# Fitting a Minibinder to a C-di-GMP-Specific Phosphodiesterase

The binder covers a largely helical surface on a c-di-GMP-specific phosphodiesterase from Paucilactobacillus, where nonpolar side chains lie among charged ones and beside polar loops. It is a minibinder of 69 residues that lays two helices against this surface.

Target sequence: MAKSTKLGGIVVYRFFDQPQLNTSKNSLTSSELIVFKNKDNRWKKCKNVNREILLNLVRSIGPDFRTKLPSVSINCSQNQFIDPLISDALISLQHQIFPLYLRVELTTNKSINRQINALVAQAENYRQHGIQISIDGADQITNLHVLMPLLEQTREIKFMIHKDTNPQLIKFWQIVTRKKHLRYIVYNVSTREENNILYNFTIPFRQGTYYGLGHELSM

Starting binder: GPLTRIERMMVATHRQLMKYERRFQRAKRLAALGAGRYAREIAETKRQMRVVSAKIGRMLVPLERAVDA

In silico complex, binder last:
């Protein structure tokens, strides 16, 4: 069930879950909590989740939260990842939902060099409290050398596929994640051609509209 | 801490991939801007994109061999 909060009187925000598929087992394995806002009585994905929205939503997850999957994830920007109020709320949430485990998805950006030491320190703190770290946006990483210390604290890599993605970048991250024993998810899969690329590279964890609720992997 | 040999290979390979990826994305943007004007330039840009993709694929072979060894 999605969690919600109210800001500004008439604007309501909720977590909606988006399932993640293991295609080698033809099963759902985890989900990502995505923030939606209600605008004109219609739910729309929230593109910009600021600090206050995220903090209120995390704190609003109560004891009635249920999922049959072993883990759920929440997205953080670099600033949100290191923010002590947000980290305290995420750690409190992890303790509340155990044995369900929280994955925190870090969305990296081009300024990562300036923040890498703080990100590594916070990743260690999250892991000490049972939270698993995911790096989202491997398709956008430009300096892997800087990222290496953070990868040592990481359990998952997410790669966003587009129609114009060079499939060899997908393969590169498969090789990295295989060596480092990281879970590798390719998401935003929306076409048969994209699915065929992942099938040919034997990439089992996938997410996107191609797989939709109740849709089979007939291709 | 210091990088292992395979981690140094990963970093070096990634650095080269990102150079070719920037060329690929530039070529794609130019092809989109030329759509409907210069069919020959669009075809040449697509050919260059295939060459870049093949070079990237060849760079992965020694890395994958080292990882699998």
């Amino acid at each position: 069930m999605a969690k919600s909060t109210k800001l500004g009187g008439i604007v309501v925000y909720r977590f909606f879950d988006q399932p993640q598929l293991n295609t080698s087992k033809n099963s759902l394995t985890s989900s990502e909590l995505i923030v939606f806002k209600n605008k004109d009585n219609r739910w729309k994905k929230c593109k910009n989740v600021n600090r206050e929205i995220l903090l209120n939503l995390v704190r609003s997850i109560g004891p009635d939260f249920r999922t049959k999957l072993p883990s759920v994830s929440i997205n953080c920007s670099q600033n949100q990842f290191i923010d002590p109020l947000i980290s305290d709320a995420l750690i409190s949430l992890q303790h509340q939902i155990f044995p369900l485990y929280l994955r925190v998805e870090l969305t990296t950006n081009k300024s990562i060099n300036r923040q890498i030491n703080a990100l590594v320190a916070q990743a260690e703190n999250y892991r000490q409290h049972g939270i698993q770290i995911s790096i989202d946006g491997a398709d956008q990483i430009t300096n892997l050398h800087v990222l290496m210390p953070l990868l040592e604290q990481t359990r998952e890599i997410k790669f966003m596929i587009h129609k114009d993605t060079n499939p060899q970048l997908i393969k590169f991250w498969q090789i990295v994640t295989r060596k480092k024993h990281l879970r590798y998810i390719v998401y935003n899969v929306s076409t048969r051609e994209e699915n065929n690329i992942l099938y040919n590279f034997t990439i089992p964890f996938r997410q996107g509209t191609y797989y939709g609720l109740g849709h089979e992997l007939s291709m | 801490g210091p990088l292992t040999r395979i981690e140094r290979m990963m970093v070096a390979t990634h650095r080269q991939l990102m150079k070719y990826e920037r060329r690929f994305q530039r070529a794609k943007r130019l092809a989109a801007l030329g759509a409907g004007r210069y069919a020959r330039e669009i075809a040449e840009t697509k050919r260059q994109m295939r060459v870049v993709s093949a070079k990237i694929g060849r760079m992965l072979v020694p890395l994958e061999r080292a990882v699998d060894a």

Every structure and outcome here is computed, with no binding measurement behind it. Each candidate makes swaps in the template, meaning the best design so far, and is compared with it. Below, residues numbered up to 69 are the binder's, and higher numbers are the target's.

## The two helices and the surface beneath them

H14 lies against target I141, T142, L144 and F172, hydrogen bonding to the I141 backbone. E7 touches M148 and forms a salt bridge with K180, close to the like-charged E152. What does E7D+H14Y do?

Result: Predicted affinity is essentially unchanged, and the template stays. D7 keeps the salt bridge, while Y14 keeps the hydrogen bond and reaches target W173. Both swaps appear to preserve the chemistry that matters.

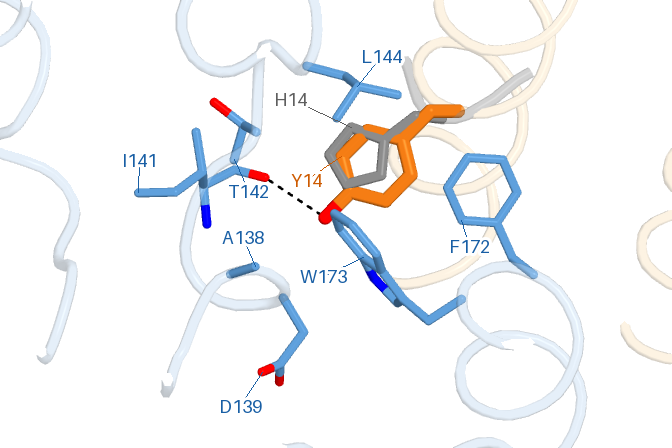
H14Y near target I141, F172 and W173, with the old side chain gray, the new one orange and target residues blue. Only one of the repeated predictions is pictured each time, with dashes for its possible hydrogen bonds; the discussion ignores those that don't recur across predictions.

M18 rests on target T142, and Q25 only grazes D164. How does M18E+Q25G fare?

Result: Predicted affinity is much lower. E18 scarcely reaches T142, and H14 no longer nestles against I141. A charge may suit this spot poorly, and glycine may destabilize the helix.

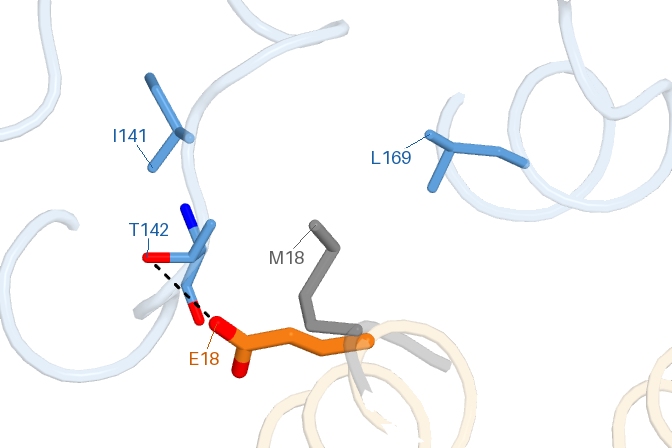
M18E beside target I141, T142 and L169.

L17 touches target L169 and F172, while L60 meets Q168, K171, F172 and I175. What if one grows and the other shrinks, in L17W+L60V?

Result: Predicted affinity decreases sharply. The binder cannot be placed reliably, so there are no contacts to interpret. Crowding on one side of F172 and a gap on the other is one possibility.

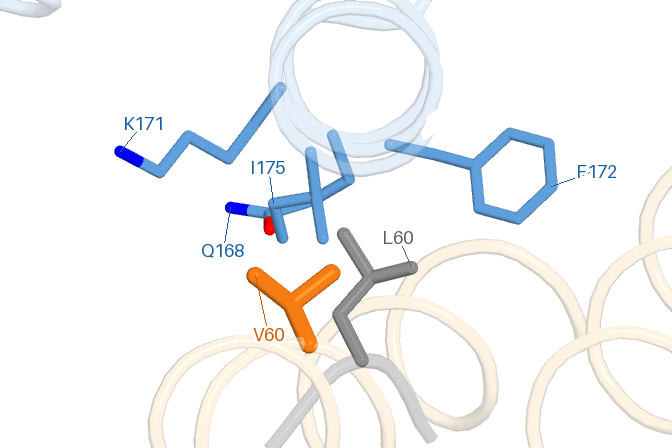
L60V among target Q168, K171, F172 and I175.

M10 lies across target M148, V176 and K179, and S53 brushes N166 and Q168. What follows from M10W+S53A?

Result: Predicted affinity decreases. W10 additionally reaches F172 and K180, but I6 loses K179 and E7 sits less closely against K180. The bulky ring may gain contacts at its neighbors' expense.

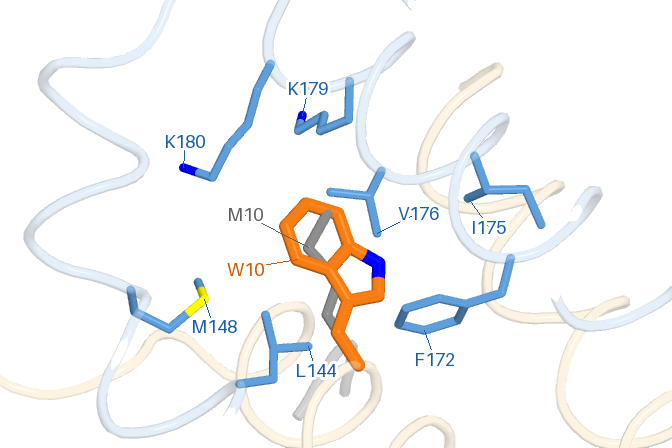
M10W with target M148, F172, V176, K179 and K180.

E7 pairs with target K180, and V67 leans on I175 and K179. Where does E7Y+V67S lead?

Result: Predicted affinity is far lower, and no dependable binding arrangement emerges. Removing a charge partner and a nonpolar contact together plausibly loosens this end of the interface.

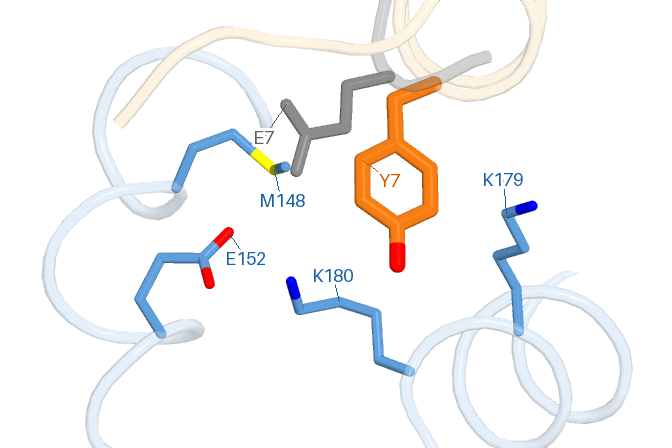
E7Y near target M148, E152, K179 and K180.

V11 sits against target L144, H145 and M148, a helical turn from H14 and its bond to I141. What about V11K+H14V?

Result: Predicted affinity decreases greatly, leaving the binder's placement uncertain. Valine has no side-chain hydrogen bond to offer, and lysine brings charge to a mostly nonpolar patch. Either could be responsible.

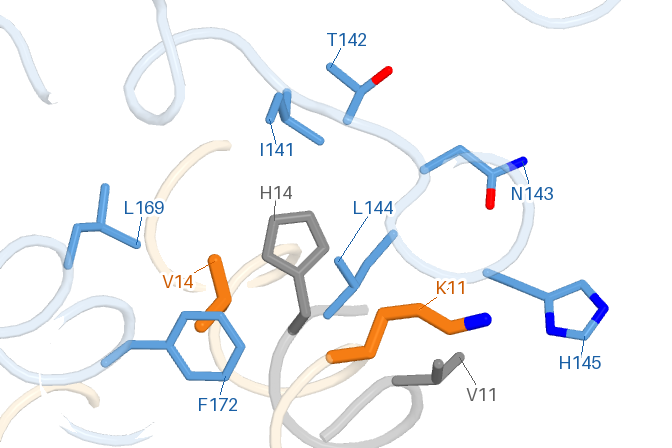
V11K+H14V laid onto the earlier design's pose, near target I141, L144, H145 and F172.

L60 covers target F172 and I175, while E64 touches I175 and forms salt bridges with K171 and R178. How do the amides of L60Q+E64Q compare?

Result: Predicted affinity is lower. Q60 hydrogen bonds to Q168 and the F172 backbone, but the bridges from position 64 vanish, as does the one from D68 to R178. The new bonds apparently do not repay the lost charge pairing and nonpolar cover.

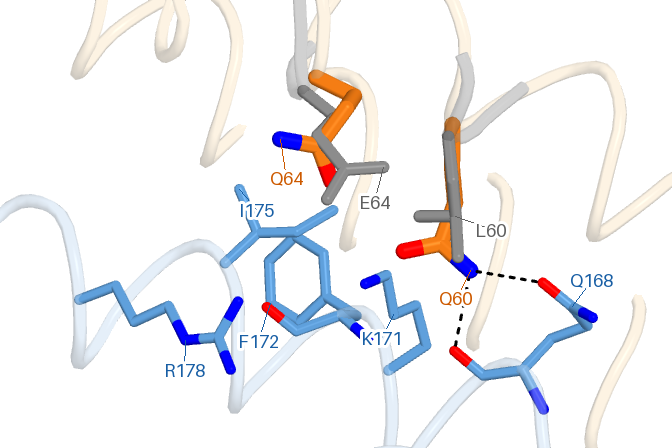
L60Q+E64Q facing target Q168, K171, F172, I175 and R178.

## Around target F172 and V176

M10 spans target M148, V176 and K179, while Q25 sits at the fringe near D164. What happens with M10I+Q25R?

Result: Predicted affinity increases, and this candidate becomes the template. I10 contacts F172 and V176, while R25 has no lasting target partner. Along the helix, L17 gains Q168, M18 gains L169 and Y20 gains N166, though some other contacts lapse. The helix may seat more favorably, but neither swap can be credited alone.

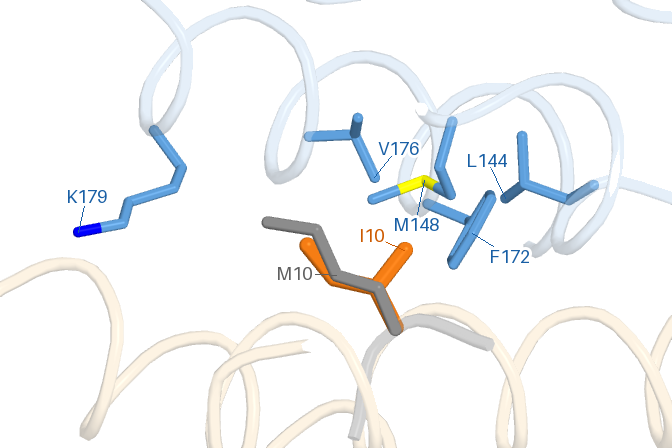
M10I with target M148, F172, V176 and K179.

I10 now meets target F172 and V176, and I56 touches Q168. What comes of I10L+I56V?

Result: Predicted affinity is much lower. L10 trades F172 for M148, V56 still touches Q168, and the template's hydrogen bond from S53 to Q168 disappears. These modest changes do not readily explain so large a drop.

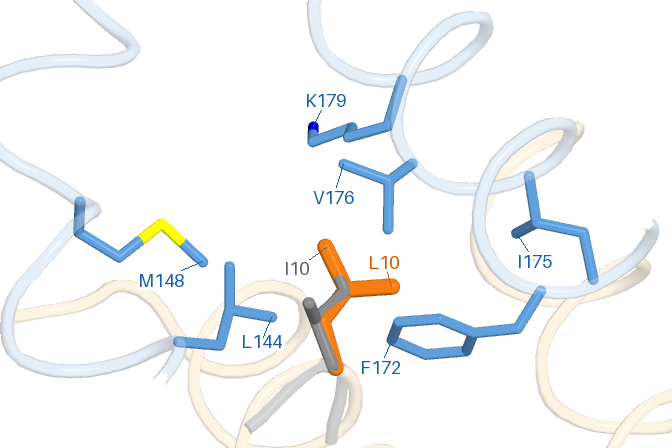
I10L near target M148, F172 and V176.

L17 nestles among target Q168, L169 and F172, and E64 bridges to K171 and R178. What should we expect of L17E+E64S?

Result: Predicted affinity decreases steeply, and the binder shifts. E17 leaves those neighbors and hydrogen bonds to N166, while S64 retains only I175. The cost of burying a charge and the missing salt bridges are both likely contributors.

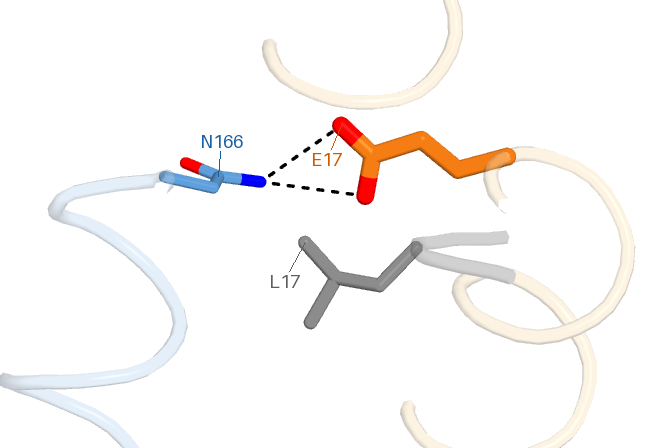
L17E beside target N166, with the old binder laid onto the new pose.

I10 contacts target F172 and V176, while M18 reaches T142 and L169. How does I10Y+M18L turn out?

Result: This candidate has far lower predicted affinity. The binder moves, Y10 meets L169 and F172 but loses V176, and L18 only skims Q140 and T142. As with tryptophan, a large ring may not fit at position 10.

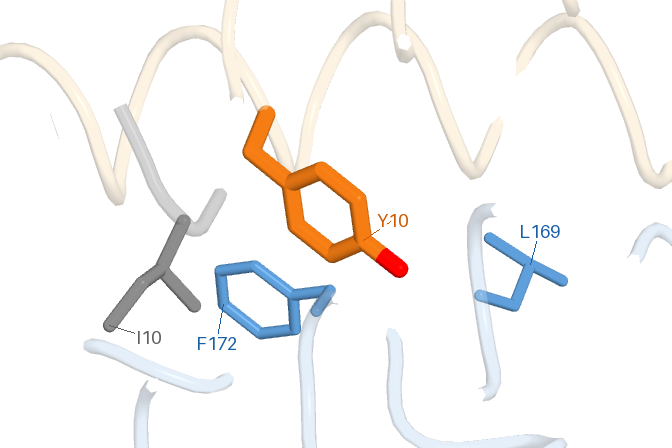
I10Y near target L169 and F172, with the old binder overlaid on the new pose.

## Target I175 and its charged neighbors

E64 pairs with target K171 and R178, and D68 also pairs with R178. What is the effect of E64F+D68E?

Result: A large decrease in predicted affinity follows. F64 touches I175 but cannot form salt bridges, and E68, although still acidic, finds no stable partner. Nonpolar contact seems a poor substitute for well-placed charges here.

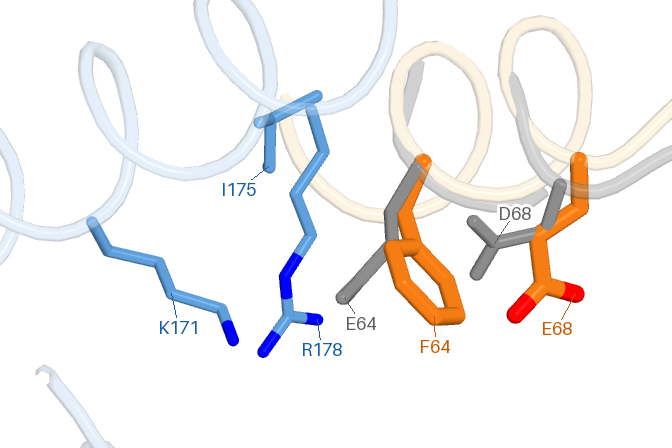
E64F+D68E opposite target K171, I175 and R178.

In this template V11 touches target H145, and V67 meets I175 and K179. What if both turn polar, in V11Q+V67T?

Result: Predicted affinity decreases. T67 keeps its contacts, and Q11 hydrogen bonds to the backbone of I141, N143 and L144. However, the binder shifts, parting I6 from K179 and E7 from M148, which may outweigh the new bonds.

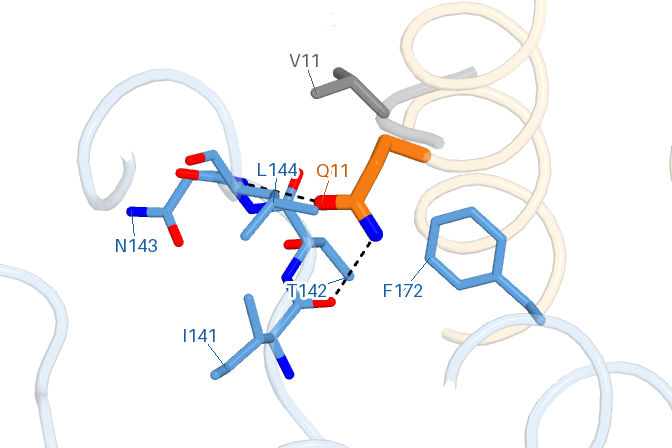
V11Q near target I141, N143 and L144, with the old binder laid onto the new pose.

I6 and V67 both lie against target K179, and V67 also touches I175. How does I6Q+V67D compare?

Result: Predicted affinity is much lower. D67 gains a salt bridge with K179 but loses I175, and Q6 makes no consistent contact. Lysine has a long hydrocarbon stem, and covering it may be worth more here than pairing with its charged tip.

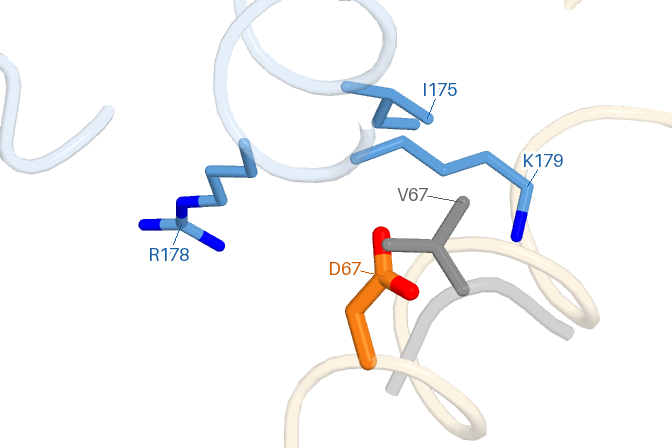
V67D by target I175, R178 and K179, with the old binder overlaid on the new pose.

## Along the binder's first helix

L17 contacts target Q168, L169 and F172, and M18 contacts T142 and L169. What do the rings of L17F+M18Y bring?

Result: Predicted affinity decreases sharply. In a shifted pose, F17 touches only N166, and Y18 has no settled contact. Every candidate replacing L17 has fared badly, suggesting that leucine's size and nonpolar character suit this site, although each carries a second swap.

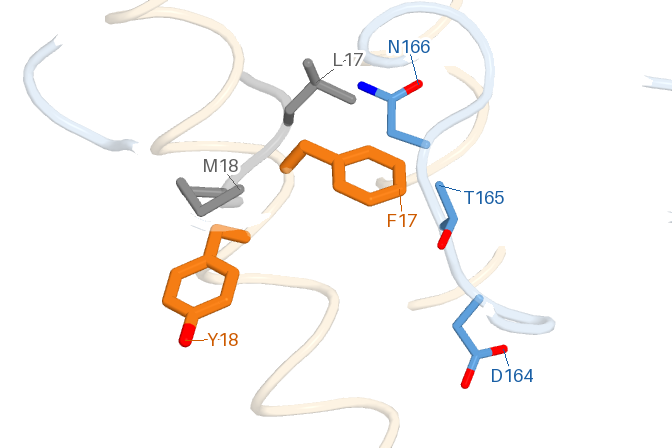
L17F+M18Y near target D164, T165 and N166, with the old binder laid onto the new pose.

I10 sits on target F172 and V176, and Y20 rests against N166. What does I10M+Y20H give?

Result: Predicted affinity is lower. M10 regains M148 and K179 but misses F172, H20 lets go of N166, and the bond from S53 to Q168 is lost. The losses may outweigh methionine's longer reach.

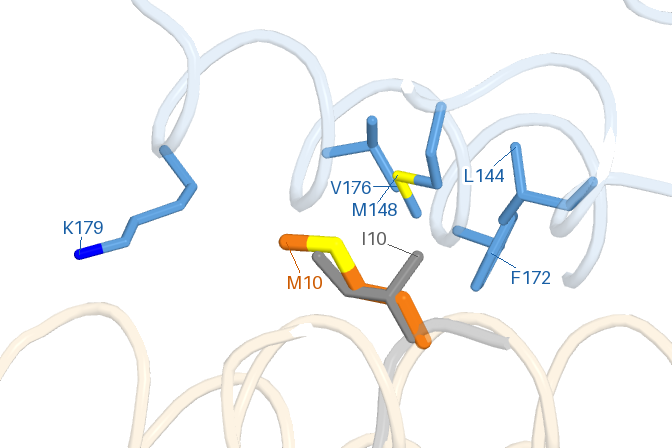
I10M among target M148, F172, V176 and K179.

E21 makes only glancing contact with target N166 and L169, and I10 still meets F172 and V176. What about I10M+E21D?

Result: Predicted affinity decreases. M10 touches M148, F172, V176 and K179, but D21 loses touch with the target, and the S53 bond again disappears. Aspartate's weaker preference for helices may contribute.

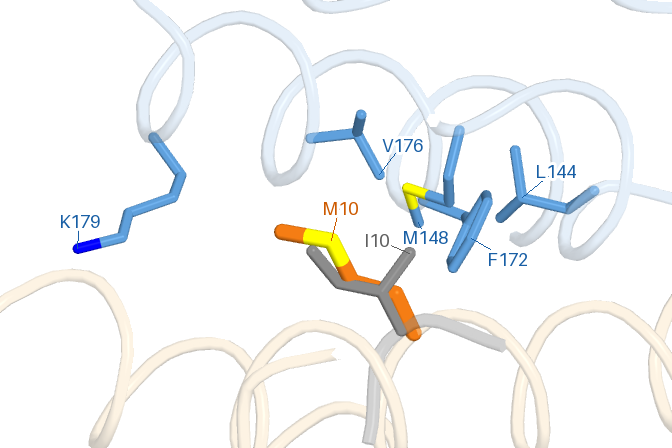
I10M beside target L144, M148, F172, V176 and K179.

T13 lies against target F172, which I10 contacts along with V176. How does I10M+T13V fare?

Result: Predicted affinity is higher, and this candidate becomes the template. M10 spans M148, F172, V176 and K179, V13 stays on F172, and V11 recovers L144, though M18 loses L169. Valine replaces threonine's hydroxyl with a methyl, which plausibly suits the aromatic ring. The other I10M candidates point toward T13V as the helpful swap, but it is never tested alone.

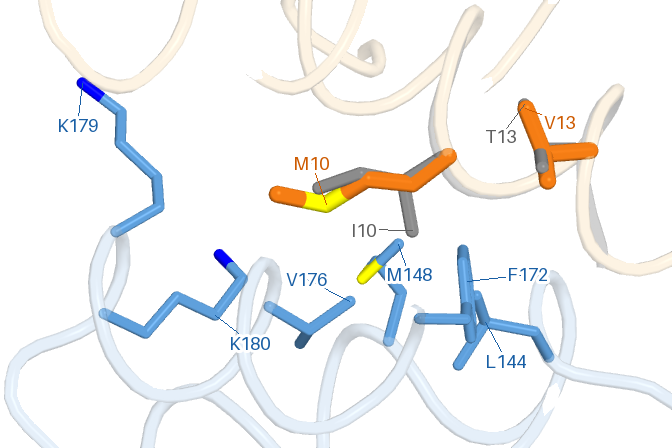
I10M+T13V with target M148, F172, V176 and K179.

## What this surface asks of a binder

The best design overall is this last template: GPLTRIERMMVAVHRQLMKYERRFRRAKRLAALGAGRYAREIAETKRQMRVVSAKIGRMLVPLERAVDA

With methionine restored at position 10, it differs from the start by T13V+Q25R. Its predicted affinity is much higher than the starting design's, and its interface is modelled with confidence.

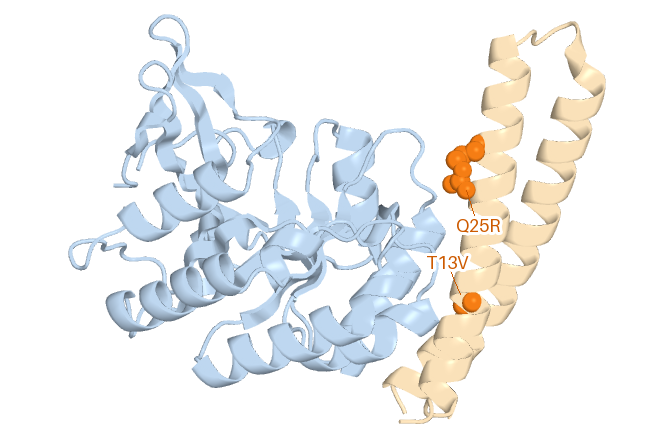
The whole final complex, with the target pale blue, the binder pale orange and the side chains changed by T13V+Q25R as orange spheres.

The predictions favor a nonpolar core around target F172, built from binder M10, V13, L17, L60 and L63. Position 10 accommodates methionine or isoleucine, depending on the accompanying swaps. Beside the core, they favor aliphatic residues: I6 and V67 against target K179, V11 against L144 and H145, and M18 against T142.

Among polar contacts, they favor histidine or tyrosine at position 14 bonding to the target I141 backbone, and S53 bonding to Q168. Acids belong opposite the target's basic residues, with glutamate or aspartate at position 7 for K180, E64 for K171 and R178, and D68 for R178.

They disfavor candidates with large rings at positions 10 or 17, polar replacements for the aliphatic contacts, or no acid at position 64, even when new hydrogen bonds appear. Because the swaps come in pairs, each single-position preference remains an inference.